# Recognizing HypC with an antibody Fv

How can a binder cover nonpolar side chains while also satisfying the charges and backbone groups beside them? This site on the hydrogenase maturation factor HypC poses that problem. Its strands display histidine, tyrosine, leucine and threonine, and the adjoining loops mix aliphatic residues with glutamates.

Target sequence: MCLAIPAEVTKLLPDEMAIVSIDGVSKEISVALIEDLAVGDYVIIHVGYALTKIDPEEARRTLELLRELSTEGQGAAS

Starting Fv: VH: EVQLVQSGAEVKKPGSSVKVSCKASGGTFRGVLVSWVRQAPGQGLEWMGGIFADIGLINYAQKFQGRVTITADESTSTAYMELSSLRSEDTAVYYCARASLGEKLFALASWGQGTLVTVSS VL: NFMLTQPHSVSESPGKTVTISCTRSSGSRITRNIYWYQQRPGSAPTTVIYRGDNRPSGVPDRFSGSIDSSSNSASLTISGLKTEDEADYYCQSIDSSNLAFVFGGGTKLTVL

Co-folded model of the target and the binder:
């Protein structure tokens, strides 16, 4: 599955790594390409890498859309 | 060991468009950026834009925004760059180049042979 | 948005060492996302250094790269200079705010 997924940075790690949250699910990714990253920033991730920072409101809208698509497949009530 | 083969040289009139192709042999487009870089005679390398075909993410250099269109066809492993409203200053060798997120962290490790585009009256 | 500045040309004798600088502008800090390419006349560029100081397989160990944060610059160093090293050399970085590639202006290396 090749999706450009927005995620919130929740923790910065050594060696150009970070923990991000994707709709409440934590994942460790590489941030080697990103300058001046801070906890609370939103990024687009692909293949385990953060590609660029994005506007938080745009990220929120995209995550809501992705969540709606996912819950449709899982039968969860929204 | 991905090889990139580009379409042949073109001669164009000012005001027209050119579309250059770049076919990859081997490898997938997963996590791959295909960049377009040009080089005018006696000049340096100039990045024009790039595409992650697998996610449809396209970025253009500001200088070319509005004149360049970059596309890809994953089924044929081919990327395209179209430059419109050609001027004599657009005479250059146009390269495609491939970078992988997993390999050398965005080094342009594979380059096409280049396509000479000549814009003359 | 930033620029990378290289000397226009450098020259040195065979067997000696040359260093080519690549200085980042605009007050932003240079990062390890620095790449070096060699281009011989009539050929496409090839990668000689990636991520500041890493050599791809097949590149001689006399090629080395470094980052100097205090001068906001990267360097390509070629020791034991050979006549076959005569080429143009480009540094390149990534503007992560818009995922854009930025090339230096290039340096012509002459081996005399």
């Amino acid at each position: 599955m090749c999706l450009a997924i927005p995620a919130e940075v929740t923790k910065l790690l050594p060696d150009e790594m970070a923990i991000v949250s994707i709709d409440g699910v934590s994942k460790e990714i590489s941030v080697a390409l990103i300058e001046d990253l801070a906890v609370g920033d939103y990024v687009i991730i692909h293949v385990g890498y953060a590609l660029t920072k994005i506007d938080p409101e745009e990220a929120r809208r995209t995550l809501e859309l992705l969540r709606e698509l996912s819950t449709e497949g899982q039968g969860a009530a929204s | 060991e991905v090889q990139l083969v580009q379409s042949g040289a073109e001669v164009k009139k000012p005001g027209s468009s050119v579309k250059v192709s770049c076919k990859a042999s081997g490898g997938t487009f997963r996590g791959v950026l295909v960049s377009w870089v040009r080089q005018a005679p006696g000049q340096g390398l100039e990045w024009m834009g790039g595409i992650f075909a697998d996610i449809g993410l396209i970025n253009y250099a500001q200088k070319f925004q509005g004149r360049v269109t970059i596309t890809a066809d994953e089924s044929t492993s081919t990327a395209y760059m179209e430059l419109s409203s050609l001027r004599s200053e657009d005479t250059a060798v146009y390269y495609c180049a491939r970078a992988s997120l997993g390999e050398k962290l965005f080094a342009l490790a594979s380059w096409g042979q280049g396509t000479l585009v000549t814009v003359s009256s | 948005n930033f620029m990378l500045t290289q000397p226009h040309s450098v020259s040195e004798s065979p067997g000696k060492t040359v260093t080519i600088s690549c200085t980042r502008s605009s007050g932003s800090r240079i990062t390890r996302n620095i790449y070096w390419y060699q281009q011989r006349p009539g050929s496409a560029p090839t990668t000689v250094i990636y991520r500041g100081d890493n050599r791809p397989s097949g590149v001689p160990d006399r090629f080395s790269g470094s980052i100097d944060s205090s001068s906001n610059s990267a360097s390509l160093t070629i020791s034991g200079l050979k006549t076959e090293d005569e080429a143009d050399y480009y540094c390149q970085s990534i503007d992560s705010s818009n995922l854009a590639f930025v090339f230096g202006g290039g340096t012509k290396l002459t081996v005399l």

Binder residues are marked heavy or light, and unmarked residues belong to HypC. Numbering runs sequentially along each chain and follows no antibody scheme. All structures and mutation effects here are predicted by a model, not measured. Each trial alters the template, the best design so far.

## 1. Heavy R30S

Heavy R30, in CDR-H1, only grazes C2 and V47. With serine there, the variant is about as likely to bind, by the model, and the template stays. Serine makes no lasting target contact, which suggests that the arginine contributes little.

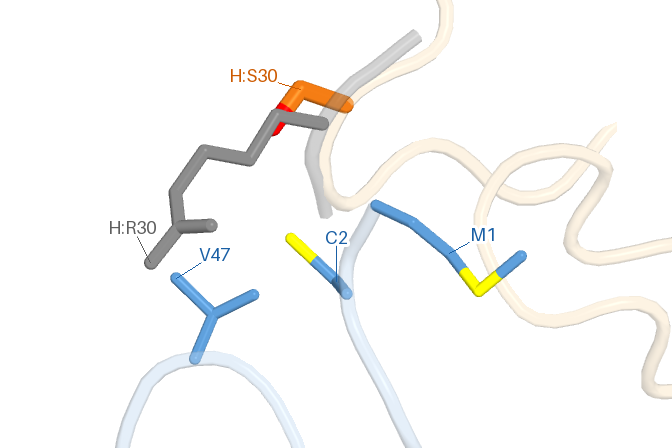
Heavy R30S near M1, C2 and V47, with the old side chain gray, the new one orange and target residues blue. Here and below, any dashes link polar atoms that lie close in one sampled model; the text goes by what most predictions agree on, which may be fewer bonds.

## 2. Heavy I55V and light R51Y

Heavy I55, in CDR-H2, rests against C2, L3, A4 and H46, while light R51, in CDR-L2, forms a salt bridge with E16. The model finds this pair less likely to bind, and it is dropped. No reliable pose emerges. Valine removes a methyl group and tyrosine removes a positive charge, so either could be responsible.

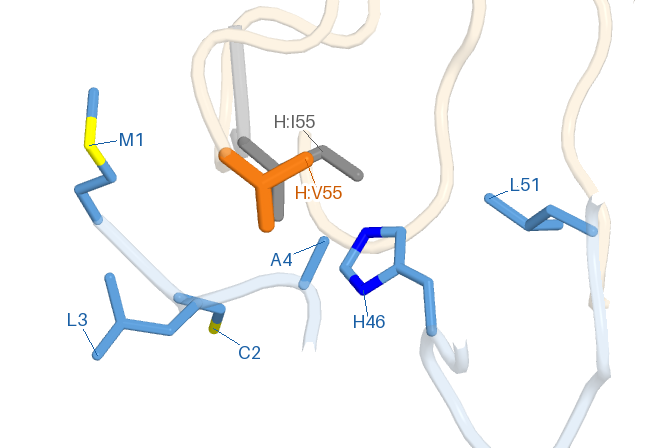
Heavy I55V beside the target's C2, L3, A4 and H46.

## 3. Heavy D54N and light S96F

Heavy D54, in CDR-H2, lies against H46 and hydrogen-bonds to it. Light S96, in CDR-L3, touches I34, hydrogen-bonds to the E35 backbone and bonds to T52 through its own backbone. Binding becomes far less likely, by the model, and the template stands. The variant cannot be placed with confidence. Phenylalanine may crowd a spot suited to a small hydroxyl, although losing the aspartate's charge could also matter.

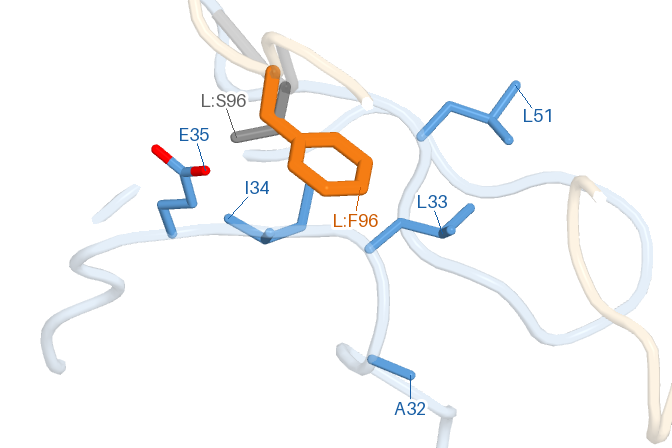
Light S96F, laid onto the template's pose, near I34 and E35.

## 4. Heavy R30S and heavy V34A

Both positions are in CDR-H1, where heavy R30 brushes C2 and V47 and heavy V34 has no steady target contact. The predicted chance of binding is essentially unchanged, and neither mutation is kept. Neither new residue engages HypC, and heavy D54 loses its packing against H46 at little apparent cost.

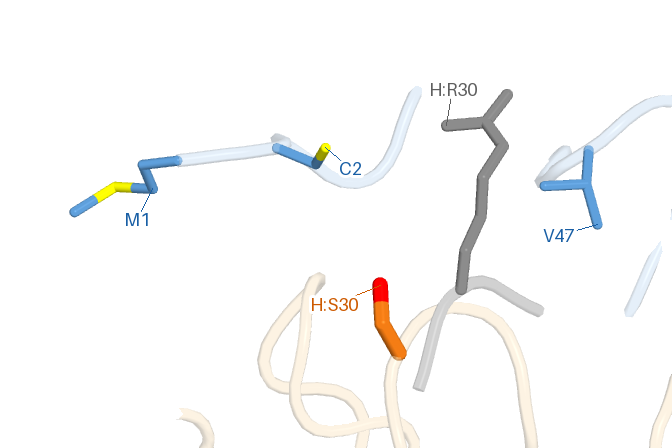
Heavy R30S with the target's M1, C2 and V47.

## 5. Heavy R30N and light S96I

Heavy R30 skims C2 and V47, whereas light S96 engages I34, E35 and T52. By the model, the variant is far less likely to bind, and it is discarded. It has no dependable pose. Since the arginine has already proved replaceable, suspicion falls on the isoleucine, whose branched side chain adds bulk and cannot hydrogen-bond.

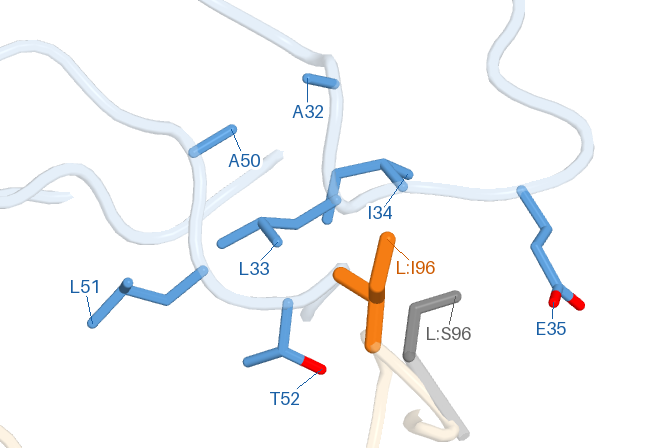
Light S96I, overlaid on the template's pose, near I34, E35 and T52.

## 6. Light T31S and light N98H

Light T31, in CDR-L1, leans on E35, and light N98, in CDR-L3, just reaches T52. This variant is more likely to bind, by the model, and becomes the template. Light S31 keeps the contact with E35 and adds a hydrogen bond to it, while light H98 remains marginal. The unbranched serine may aim its hydroxyl at the carboxylate more easily, but the two mutations are not tested apart.

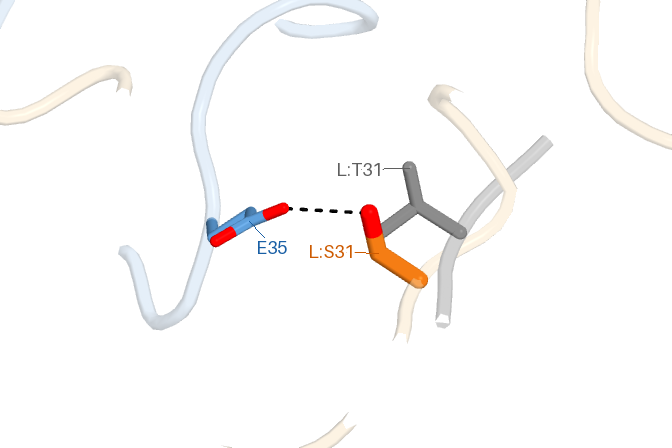
Light T31S beside the target's E35.

## 7. Heavy D54E and light R51E

In this template, heavy D54 hydrogen-bonds to H46 and shares a backbone-to-backbone bond with C2. Light R51 pairs with E16 and bonds to the A32 backbone. The model makes the variant far less likely to bind, so both mutations are rejected. Its pose is uncertain. Charge reversal near E16 plausibly causes repulsion, and the longer acid may fit poorly against H46.

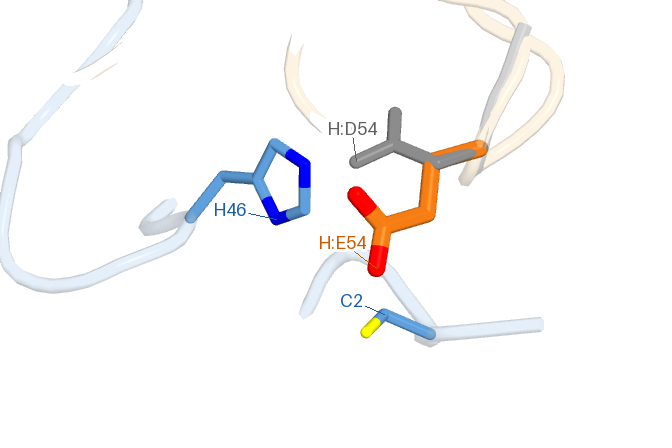
Heavy D54E, laid onto the template's pose, with C2 and H46.

## 8. Heavy L105W and light S97M

Heavy L105, in CDR-H3, lies against Y49, and light S97, in CDR-L3, has only a glancing contact with T52. Binding is about as likely as before, by the model, and the template is retained. Tryptophan finds no steady partner, methionine grazes T52 and K53, and heavy L101 loses its backbone hydrogen bond to Y49. The contacts do not explain why these losses are tolerated.

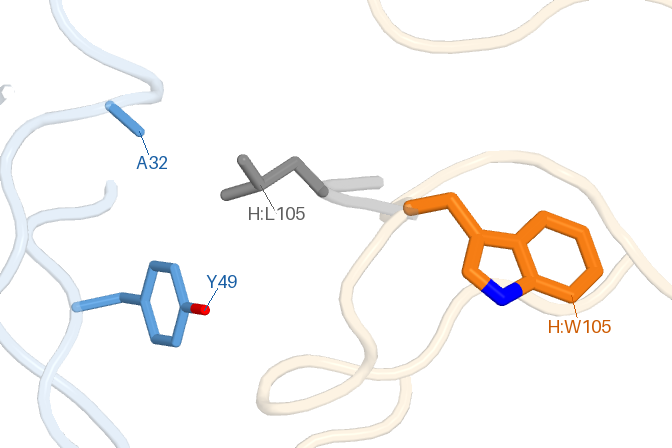
Heavy L105W near the target's A32 and Y49.

## 9. Heavy G31Y and light R32H

Heavy G31, in CDR-H1, lightly touches H46 and V47, while light R32, in CDR-L1, forms a salt bridge with E16. The pair is predicted to be far less likely to bind and is set aside. With no trustworthy pose, the reasons are tentative: tyrosine may not fit where glycine does, and the shorter, mostly neutral histidine is probably a poor partner for E16.

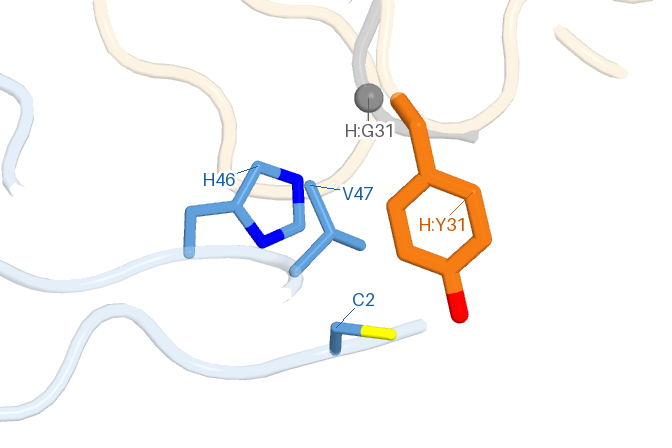
Heavy G31Y, superimposed on the template's pose, near C2, H46 and V47.

## 10. Heavy F52W and heavy I55V

Within CDR-H2, heavy F52 covers H46 and L51, and heavy I55 meets C2, L3 and H46. The changes leave the Fv less likely to bind, by the model, and are not kept. Tryptophan retains both partners, and valine reaches C2, L3, A4 and H46, so the contacts offer no clear explanation. Heavy I55V is common to this setback and trial 2, though it is isolated in neither.

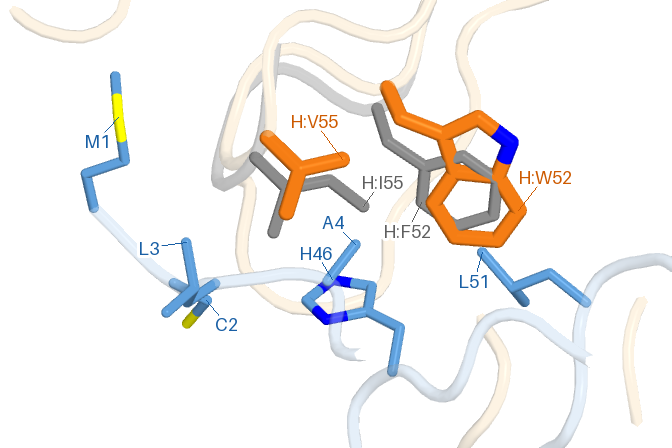
Heavy F52W and heavy I55V against C2, L3, A4, H46 and L51.

## 11. Heavy R30F and heavy F106L

Heavy R30 now rests on V47, and heavy F106, in CDR-H3, on L33. The model rates the variant more likely to bind, and both mutations enter the template. Heavy F30 covers C2 as well as V47, heavy L106 keeps L33, and light S97 gains a backbone hydrogen bond to T52. An aromatic ring may exploit a nonpolar patch that arginine and serine leave underused, though leucine could equally improve the fit at L33.

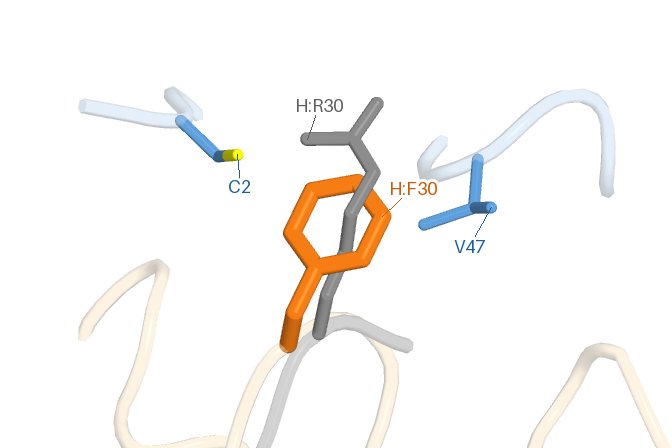
Heavy R30F beside the target's C2 and V47.

## 12. Heavy L101W and light N33L

Heavy L101, in CDR-H3, nestles among H46, V47, Y49 and L51. Light N33, in CDR-L1, hydrogen-bonds to the backbone of the target's L33. This combination is far less likely to bind, by the model, and the template holds. No convincing complex is predicted. Tryptophan may overfill the leucine's niche, and the light-chain mutation removes an amide able to bond to the target's backbone.

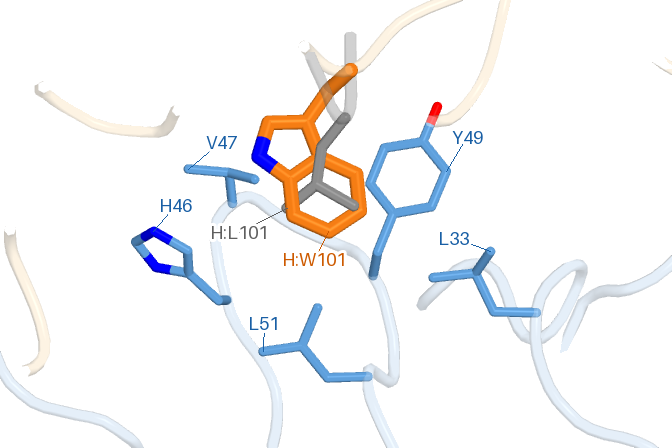
Heavy L101W, laid onto the template's pose, among L33, H46, V47, Y49 and L51.

## 13. Heavy I55F and light S93H

Heavy I55 contacts C2, L3, A4 and H46, while light S93, in CDR-L3, scarcely reaches E35. The modelled likelihood of binding stays about level, and neither mutation is adopted. Phenylalanine gives up L3 for I44 and L51, and histidine remains peripheral. Elsewhere, heavy L105 picks up L33 and light N33 bonds to E35, but light S96 loses I34. Gains and losses may cancel.

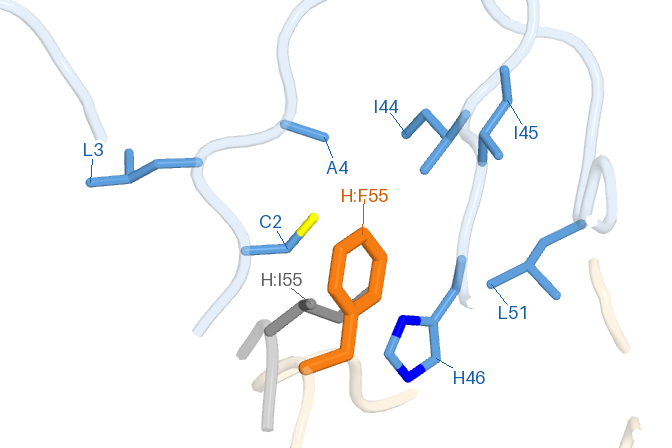
Heavy I55F with the target's C2, L3, A4, I44, H46 and L51.

## 14. Heavy F52V and light S96D

Heavy F52 sits against H46 and L51, and light S96 holds I34, the E35 backbone and T52. By the model, binding is far less likely, and the pair is rejected. Valine only brushes H46, aspartate brings its negative charge close to E35, and heavy L101 loses its packing with Y49. Reduced packing and charge repulsion are both plausible causes.

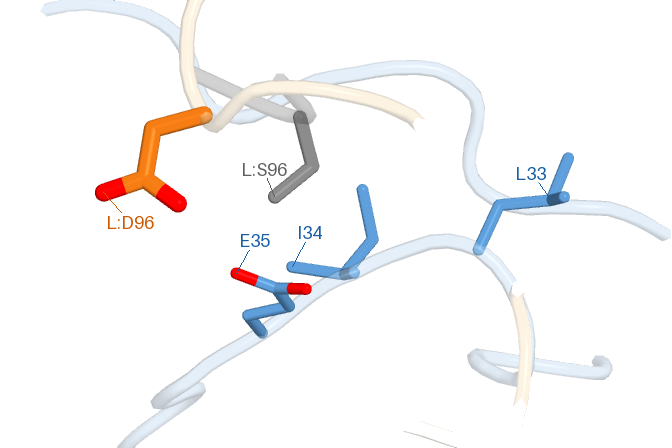
Light S96D near the target's L33, I34 and E35.

## 15. Heavy A109D

Heavy A109, in CDR-H3, makes no persistent contact with HypC. Aspartate there makes the Fv more likely to bind, by the model, and is carried forward. It has no steady target contact either, but heavy L105 gains packing against L33. An indirect effect on the loop's shape is possible, though the contacts do not establish one.

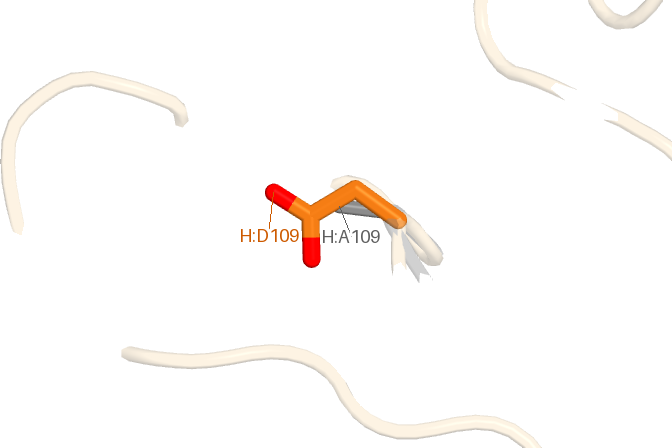
Heavy A109D, with no target residue close enough to be drawn.

## What HypC asks of a binder

The best design is the template after trial 15, carrying heavy R30F, heavy F106L, heavy A109D, light T31S and light N98H. By the model, it is far more likely to bind than the start, and its interface is predicted with confidence.

Final Fv: VH: EVQLVQSGAEVKKPGSSVKVSCKASGGTFFGVLVSWVRQAPGQGLEWMGGIFADIGLINYAQKFQGRVTITADESTSTAYMELSSLRSEDTAVYYCARASLGEKLLALDSWGQGTLVTVSS VL: NFMLTQPHSVSESPGKTVTISCTRSSGSRISRNIYWYQQRPGSAPTTVIYRGDNRPSGVPDRFSGSIDSSSNSASLTISGLKTEDEADYYCQSIDSSHLAFVFGGGTKLTVL

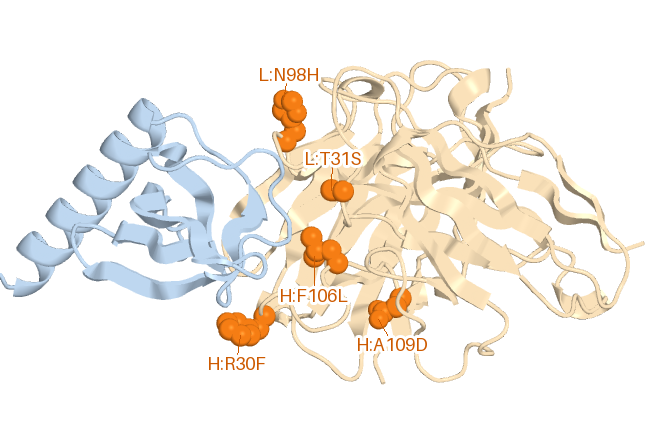
The final complex, with HypC pale blue, the Fv pale orange and side chains that differ from the start as orange spheres.

The predictions favor a largely nonpolar heavy-chain surface over H46 and its neighbors: phenylalanine at heavy 30 and 52, isoleucine or perhaps phenylalanine at heavy 55, and leucine at heavy 101 and 106. Heavy D54 supplies a hydrogen bond to H46, and aspartate at heavy 109 appears to help indirectly. Heavy 105 seems more forgiving.

On the light chain, they favor polar partners for the loop from A32 to E35: small hydroxyls at light 31 and 96, an amide at light 33, and arginine at light 51. Light R24, never varied, pairs with E35. Light R32 also seems worth keeping, although the salt bridges to E16 are absent from the final pose.

They disfavor bulk or negative charge at light 96, large aromatics at heavy 31 and 101, smaller side chains at heavy 52 and 55, and an acid facing E16. Except at heavy 109, these preferences rest on paired mutations, so each position's share remains an inference.